Interviewer: The target is a peptidoglycan-associated lipoprotein from Alphaproteobacteria: MYIFKTISAFIFSIFFLYSCTQQGAMEDVTTGLYEKGEMSYLDKQMTIPAKVYFDYDQYLITDMAQNTLDMQITWLEANPSKYILIEGHCDERGTREYNLALGERRANAVIEYLSSMGIAEGRLNTVSYGKERPDMEGSYSDAWQKNRRSVTTVDVDR

The starting design is a 63-residue minibinder: MTKEETVKEFLKFAKQFLNDEDFEQFKKMIEEYAKFNDSDNSEEIIQLMLAQLITFMARKARQ

Backbone model:
């Protein structure tokens, strides 16, 4: 059946790419690409998104966030020696103290998702920056949207 | 081609692999993703959207 062949080809392609990323990309690609806290693809052609986004005043992992985190899990499984720091961030609204706690909750929600999918908790740490490190400055909807995020970074100190 | 045109063409391609309900969910997700992605390299954008589609289909198969 063409449908099964097409699905099998997609699954095989994913598995094949996963196998390729495990074989040798780790030796030369680490410098510079992980310094900013974004994950890079290991075979030159693909960047895995480091950021997931949240709705206002929430720390729920949305469908878009789950899809992005699943891509990160594939990378983490291909790079078992890497330790990860999850940064929690908020938009400007509310007190610094409130947003520090919200950022921590967002980072913890990400860690819970990653560990539920099999990533060892010993590889994962959190930090919250609250509203102190905006990705986009400004008091408007688009800026707030970009600031409500977690950022998966490689912990180069480990 | 512009990023908007690239996304539209990719969504035409992606529709072949998804039922109507899943496609609408994926479309919303990809449009949101494109908004947050600042790349102006069409090849990179297409490869990322393809990875998103493959990941999305795998998630749906597990449900």
């Amino acid at each position: 059946m063409y449908i099964f062949k097409t699905i099998s080809a997609f699954i095989f392609s994913i598995f094949f790419l996963y196998s390729c990323t495990q074989q040798g990309a780790m030796e030369d690609v680490t410098t510079g690409l992980y310094e900013k806290g974004e994950m890079s693809y290991l075979d030159k052609q693909m960047t895995i998104p480091a950021k997931v986004y949240f709705d206002y005043d929430q720390y729920l992992i949305t469908d878009m966030a789950q899809n992005t985190l699943d891509m990160q899990i594939t990378w983490l499984e291909a790079n078992p020696s890497k330790y990860i720091l999850i940064e929690g961030h908020c938009d400007e609204r509310g007190t610094r103290e409130y947003n520090l706690a919200l950022g921590e909750r967002r980072a913890n929600a990400v860690i819970e998702y990653l560990s539920s999918m099999g990533i060892a908790e010993g590889r994962l740490n959190t930090v919250s920056y609250g509203k102190e490190r905006p990705d986009m400055e400004g008091s408007y909807s688009d800026a707030w949207q970009k600031n409500r995020r977690s950022v998966t970074t490689v912990d180069v100190d480990r | 081609m512009t990023k908007e045109e690239t996304v539209k063409e990719f969504l035409k391609f992606a529709k072949q692999f998804l039922n109507d309900e899943d496609f609408e969910q994926f479309k919303k997700m990809i449009e949101e993703y494109a908004k947050f992605n600042d790349s102006d390299n069409s090849e990179e954008i297409i490869q990322l959207m393809l990875a998103q589609l493959i990941t999305f289909m795998a998630r749906k198969a597990r449900q």

How does it sit?

Designer: All structures and effects on binding here are a model's predictions, with nothing measured. On binder helix 2, M29 and E32 lie against target M64, and F36 rests among target Y53, M64, Q145 and K146. On helix 3, Q52, T55, F56 and R59 gather around target N67, while R59 and R62 form salt bridges with target D70. This is our reference until a better design replaces it.

Interviewer: What does E32->R + E44->D + F56->I do? E32 touches target M64, E44 grazes target T47, and F56 has a backbone hydrogen bond with target N67.

Designer: The design is predicted to bind worse. It has no reliable placement on the target, and the three effects cannot be separated.

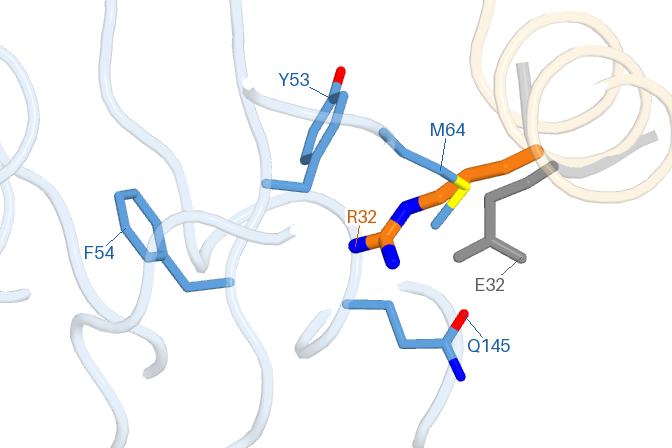
E32->R near target Y53, M64 and Q145, with the old side chain gray, the new one orange and target residues blue. These views use one predicted model apiece and draw its polar contacts as dashes; the text goes by what most predictions agree on, which may be fewer bonds.

Interviewer: And M29->A, where methionine lies against target M64 and N67?

Designer: Predicted binding is much weaker, with no dependable pose. Alanine probably leaves bare a surface that the long methionine covers.

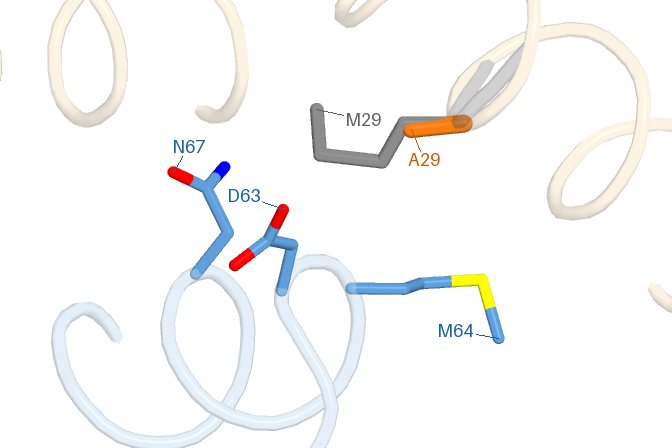
M29->A, laid onto the earlier pose, near target D63, M64 and N67.

Interviewer: What about E32->R alone, at its contact with target M64?

Designer: It is far less likely to bind, by the model, which cannot place it with confidence. Arginine's length or reversed charge may suit this spot poorly.

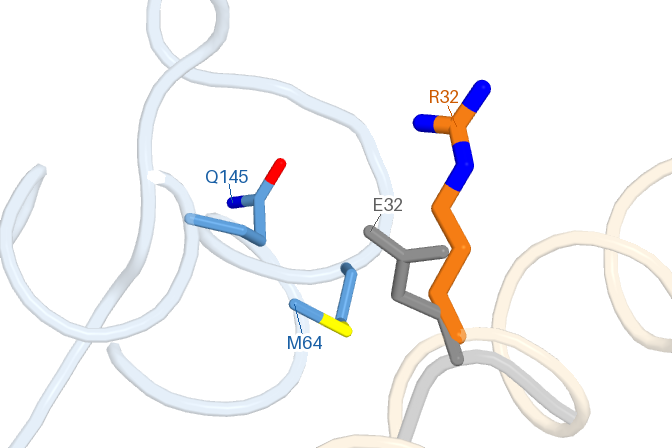
E32->R beside target M64 and Q145.

Interviewer: Take E32->Y + F36->N + R62->F. E32 and F36 share target M64, F36 also meets target Y53, Q145 and K146, and R62 pairs with target D70.

Designer: That is computed to be unfavorable, and the pose is uncertain. Losing a nonpolar contact or a salt bridge could matter, as could the tyrosine's bulk.

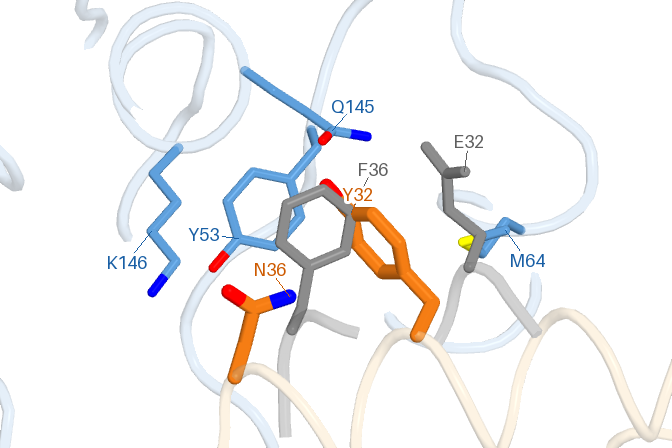
F36->N + E32->Y among target Y53, M64, Q145 and K146.

Interviewer: How about F36->Q + A51->L + Q52->Y? F36 occupies that same patch, A51 and Q52 touch target M71, the former only lightly, and Q52 hydrogen-bonds to target N67.

Designer: Predicted binding is about unchanged, so the reference stays. Q36 keeps only target Y53, while L51 rests on target M71 and Y52 adds packing with target P49 and a hydrogen bond to target T68. Gains and losses may cancel.

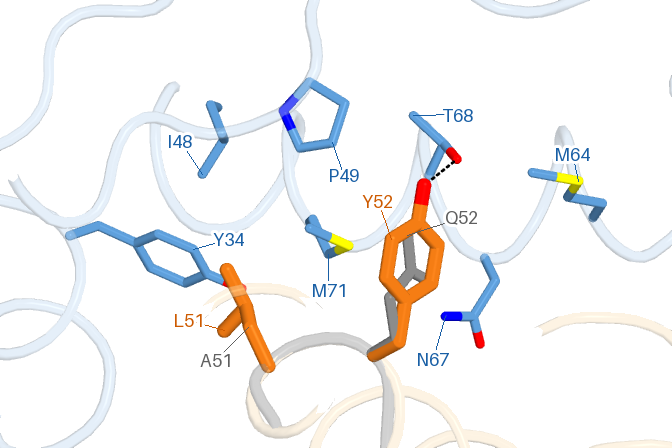
Q52->Y + A51->L near target P49, N67, T68 and M71, with the old binder laid onto the new pose.

Interviewer: Binder L48 brushes target M46 and T47. What comes of L48->H?

Designer: It is predicted to bind more weakly and finds no clear pose. A polar ring may be a poor stand-in for leucine, even at so light a contact.

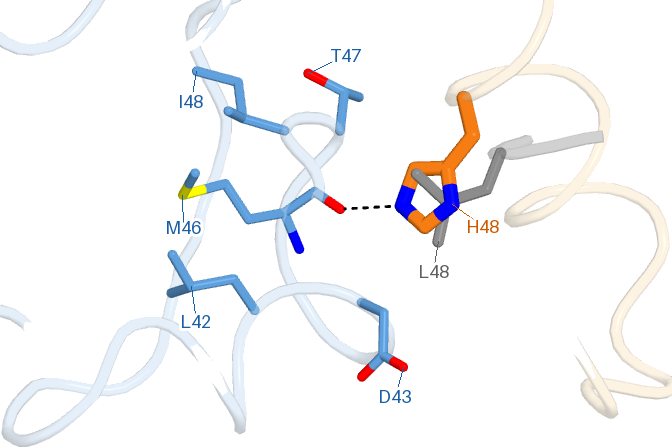
L48->H near target M46 and T47.

Interviewer: And F36->L, in the patch of target Y53, M64, Q145 and K146?

Designer: This design is predicted to bind more tightly and becomes the reference. L36 keeps target Y53, M64 and Q145. Elsewhere, binder F10 and I46 reach target I7, and I46 also meets target I3. Leucine may fit the patch more easily while staying nonpolar.

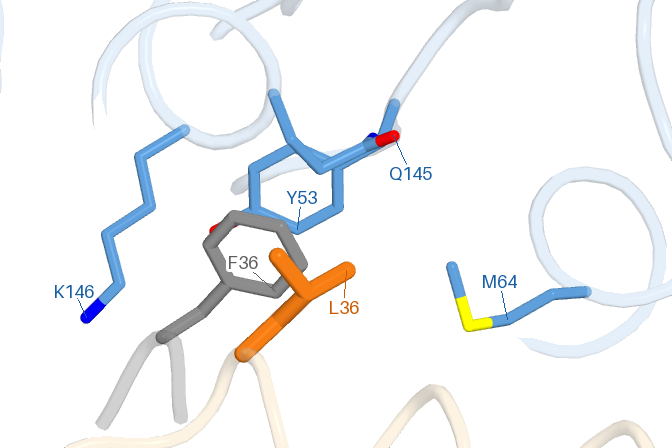
F36->L among target Y53, M64, Q145 and K146.

Interviewer: With L36 carried forward, what about F13->E + L48->Q + R62->Y? F13 lies on target F4, I7 and I11, L48 skims target T47 and P49, and R62 pairs with target D70.

Designer: The combination is computed to be unfavorable. E13 hydrogen-bonds to target S8 and Q48 meets target T47, but Y62 has no lasting partner. The new contacts probably fail to repay the lost hydrophobic packing and salt bridge.

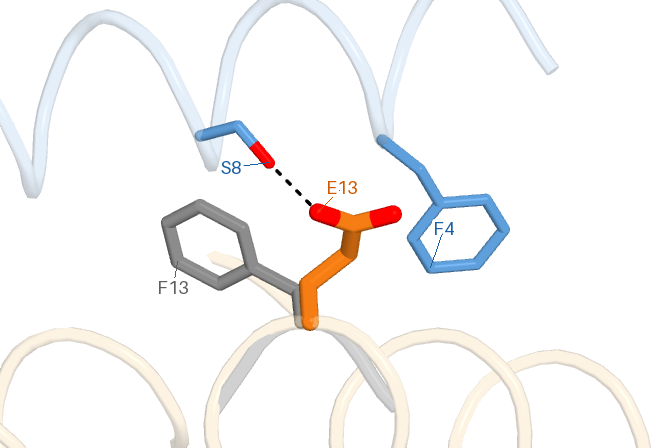
F13->E near target F4 and S8, with the old binder laid onto the new pose.

Interviewer: What does L48->I do to the light contact with target T47 and P49?

Designer: It is predicted to bind about as well, and is not kept. I48 sits against target Y41 and T47, while binder F10 and I46 lose their contacts near the target's N-terminus. A similarly sized aliphatic group seems acceptable.

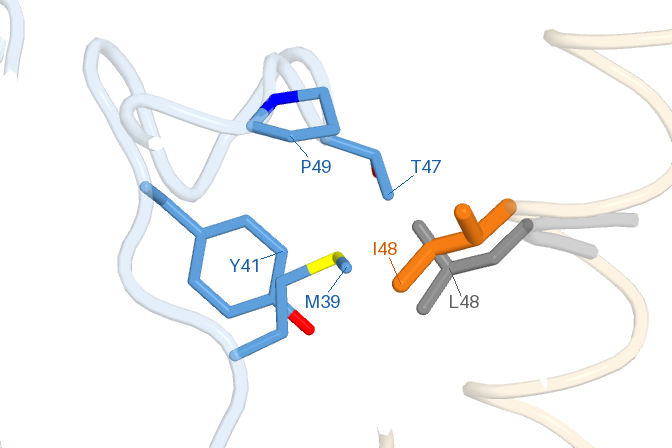
L48->I beside target Y41, T47 and P49.

Interviewer: Consider F10->E + A51->P + Q52->L. F10 touches target I7, A51 grazes target M71, and Q52 hydrogen-bonds to target N67.

Designer: By the model, binding is much less likely, and no trustworthy pose emerges. Proline may disrupt helix 3, leucine cannot form side-chain hydrogen bonds, and glutamate puts charge at a nonpolar contact. Any of these could contribute.

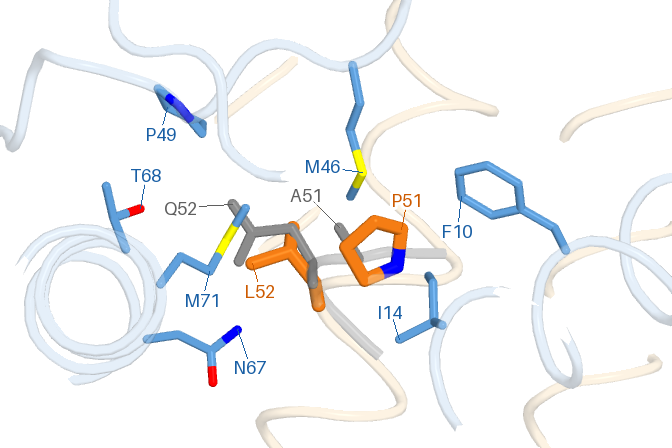
Q52->L + A51->P, laid onto the earlier pose, near target N67, T68 and M71.

Interviewer: And L48->F, again at the edge of target T47 and P49?

Designer: It is predicted to bind far worse. F48 lies on target P49, but binder M1, F10 and Q47 lose their contacts with the target's N-terminal stretch. The larger ring may change how the binder seats.

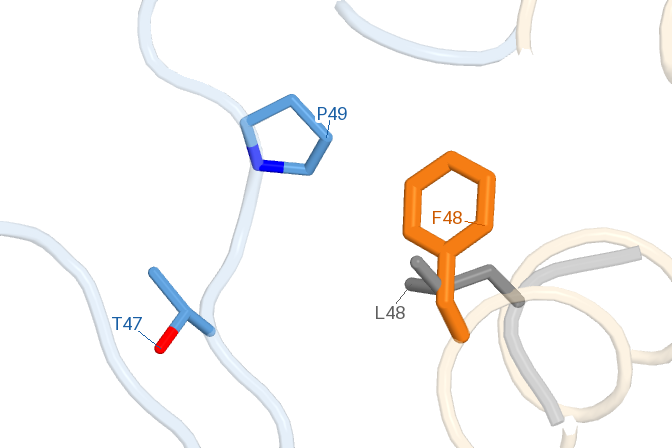
L48->F beside target T47 and P49.

Interviewer: What about Y33->W + N37->S + I45->L? Y33 rests on target P49, and the other two have no consistent target contact.

Designer: The design is predicted to bind much more tightly and becomes the reference, with all three carried forward. W33 lies against target M64, S37 just reaches target K146, and L45 still has no steady partner. Binder L36 gains a backbone hydrogen bond with target K146, and binder D38 a salt bridge with target K51. The end of helix 2 and its loop may settle better, though no single substitution can take the credit.

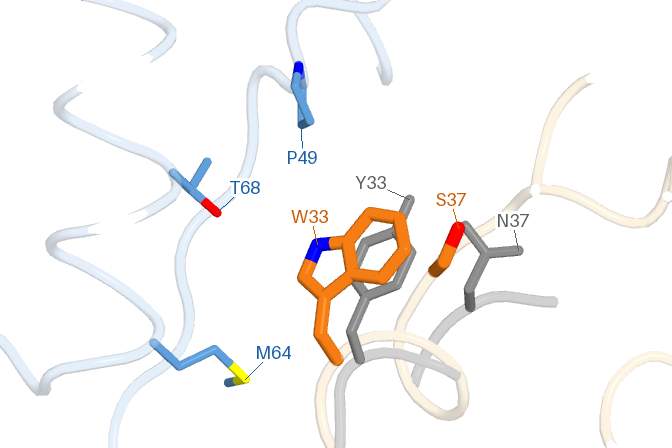
Y33->W + N37->S with target P49, M64 and T68.

Interviewer: How does K8->E + L48->V + Q52->S fare? K8 has no regular target partner, L48 now meets target Y41, T47 and P49, and Q52 hydrogen-bonds to target N67 and T68 and touches target M71.

Designer: It is computed to be roughly neutral, so the reference stands. The pose shifts, with V48 keeping target T47 and P49, and S52 keeping target N67 and M71. Binder L36 and R59 also give up some interactions, so the contacts don't explain the tie.

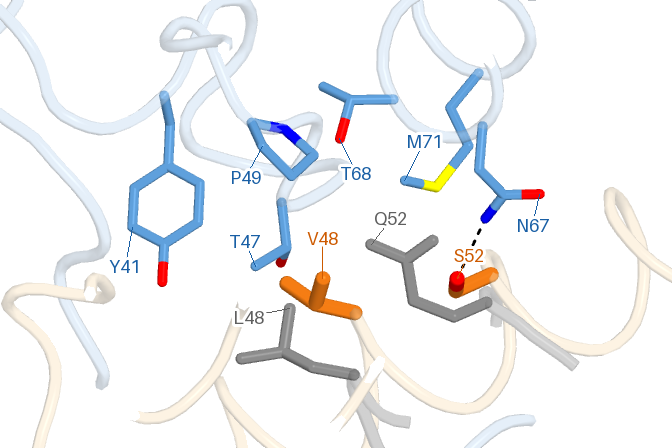
Q52->S + L48->V near target T47, P49, N67 and M71.

Interviewer: And Q25->S + E44->I + R59->E? Q25 brushes target D63, E44 hydrogen-bonds to target Y41, and R59 engages target Q66, N67 and D70.

Designer: Predicted binding is far weaker, without a credible pose. Glutamate at 59 would face the like charge of target D70, a plausible cause, although isoleucine also cannot make E44's side-chain hydrogen bonds.

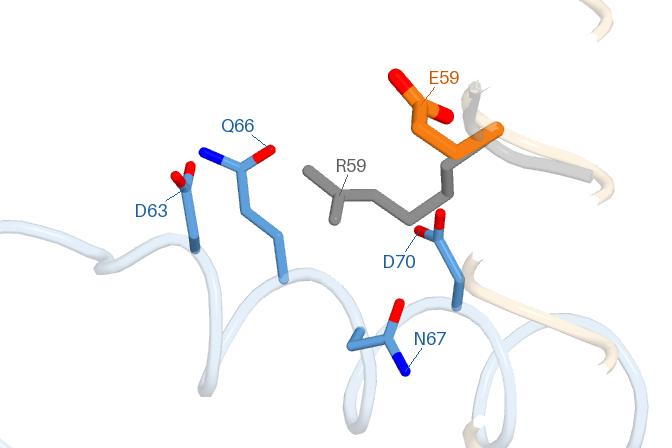
R59->E, laid onto the earlier pose, near target Q66, N67 and D70.

Interviewer: What does Q52->S do by itself, where glutamine reaches target N67, T68 and M71?

Designer: It is predicted to bind worse. S52 keeps only target N67, and binder R59 loses its hydrogen bond to target Q66. Serine seems too short to span the site, which suggests that K8->E or L48->V compensates in the earlier combination.

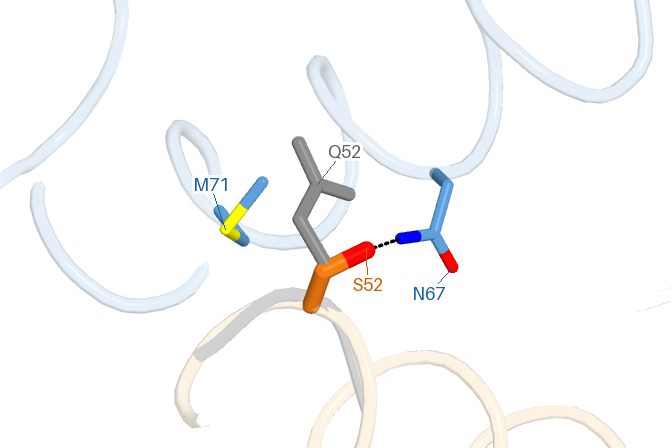
Q52->S near target N67 and M71, with the old binder laid onto the new pose.

Interviewer: And W33->L, where tryptophan covers target M64?

Designer: The model finds it less likely to bind. L33 hardly reaches target M64, and binder L36 loses its backbone bond with target K146. Binder D38 loses target K51 and approaches the like-charged target E38. The large ring probably helps position the neighboring loop.

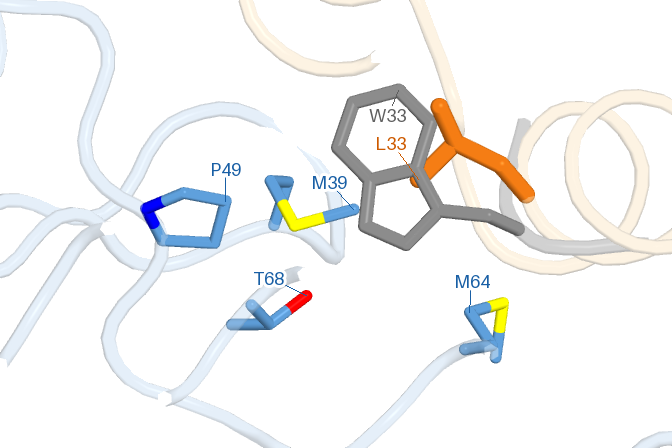
W33->L near target P49, M64 and T68.

Interviewer: What about E9->I + F13->M + Q47->S? In this reference, E9 and F13 make no steady target contact, and Q47 grazes target T47.

Designer: Together they are computed to be unfavorable. None of the new side chains holds a target contact. Binder F17, L50 and I54 gain packing on target I11, I14 and F15, respectively, while binder Q52 loses its hydrogen bond to target T68. That loss may matter, but the cause is unclear.

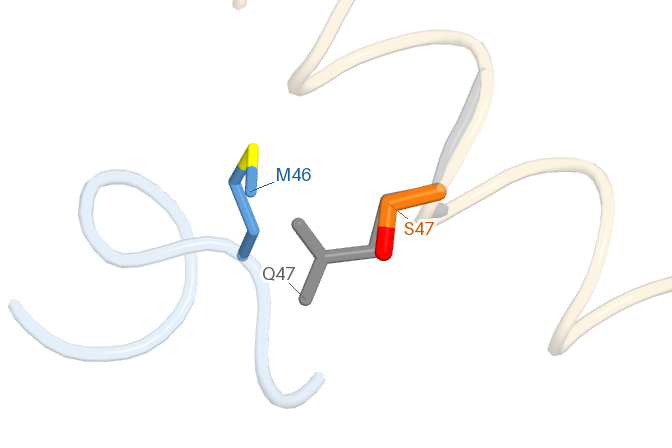
Q47->S near target M46, with the old binder laid onto the new pose.

Interviewer: Consider F13->E + E32->K + L36->M. F13 has no stable target partner, E32 touches target M64 near target D55, and L36 meets target Y53, Q145 and K146.

Designer: That design is predicted to bind much more weakly. K32 and M36 keep the packing partners, but the pose moves. Position 36 loses its backbone hydrogen bonds with target Y53 and K146, and binder Q52 its bond to target T68. Given E32->R, a long positive side chain at 32 is a suspect, though the nearby target D55 argues against simple charge repulsion.

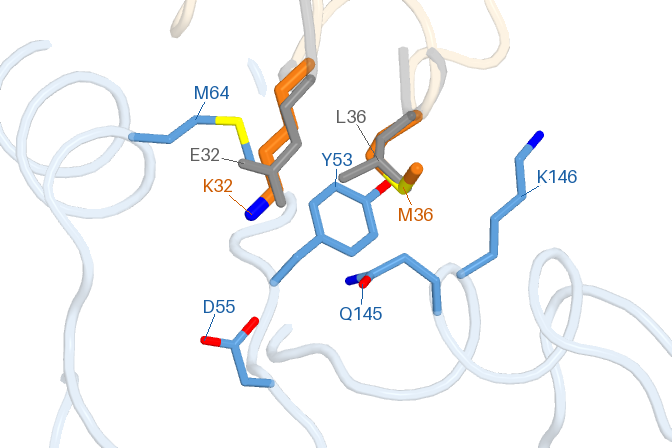
L36->M + E32->K among target Y53, D55, M64, Q145 and K146.

Interviewer: Which design comes out best overall?

Designer: The one carrying Y33->W + F36->L + N37->S + I45->L, which has a confidently modelled interface and is predicted to bind far better than the start: MTKEETVKEFLKFAKQFLNDEDFEQFKKMIEEWAKLSDSDNSEELIQLMLAQLITFMARKARQ

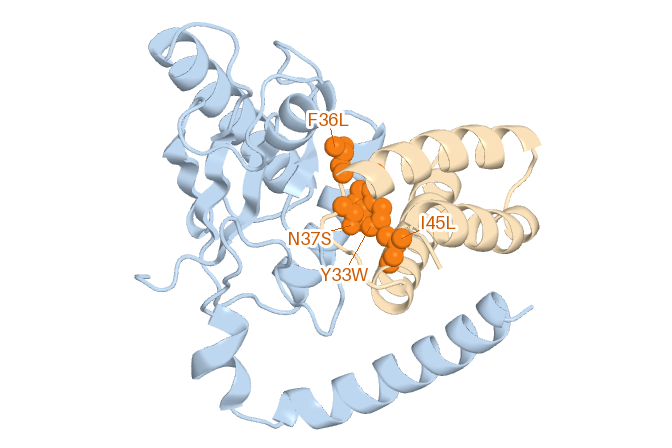
The whole final complex, with the target pale blue, the binder pale orange and side chains that differ from the start as orange spheres.

Interviewer: What does this target want from a binder?

Designer: On binder helix 2, the predictions favor nonpolar cover for target M64 from methionine at 29 and tryptophan at 33. They prefer leucine to phenylalanine at 36, against target Y53, Q145 and K146. In the adjoining loop, binder D38 pairs with target K51 and K146, although no substitution tests it.

On helix 3, they favor a medium aliphatic residue at 48, leucine or isoleucine, beside target Y41 and T47, and glutamine at 52 to hydrogen-bond with target N67 and T68. The best design also keeps E44 against target Y41 and arginines at 59 and 62 against target D70, though those positions change only in combinations.

The predictions disfavor arginine at 32, histidine or phenylalanine at 48, and shrinking 29, 33 or 52 alone. Less certainly, they also argue against lysine at 32, proline within helix 3 and a negative charge facing target D70.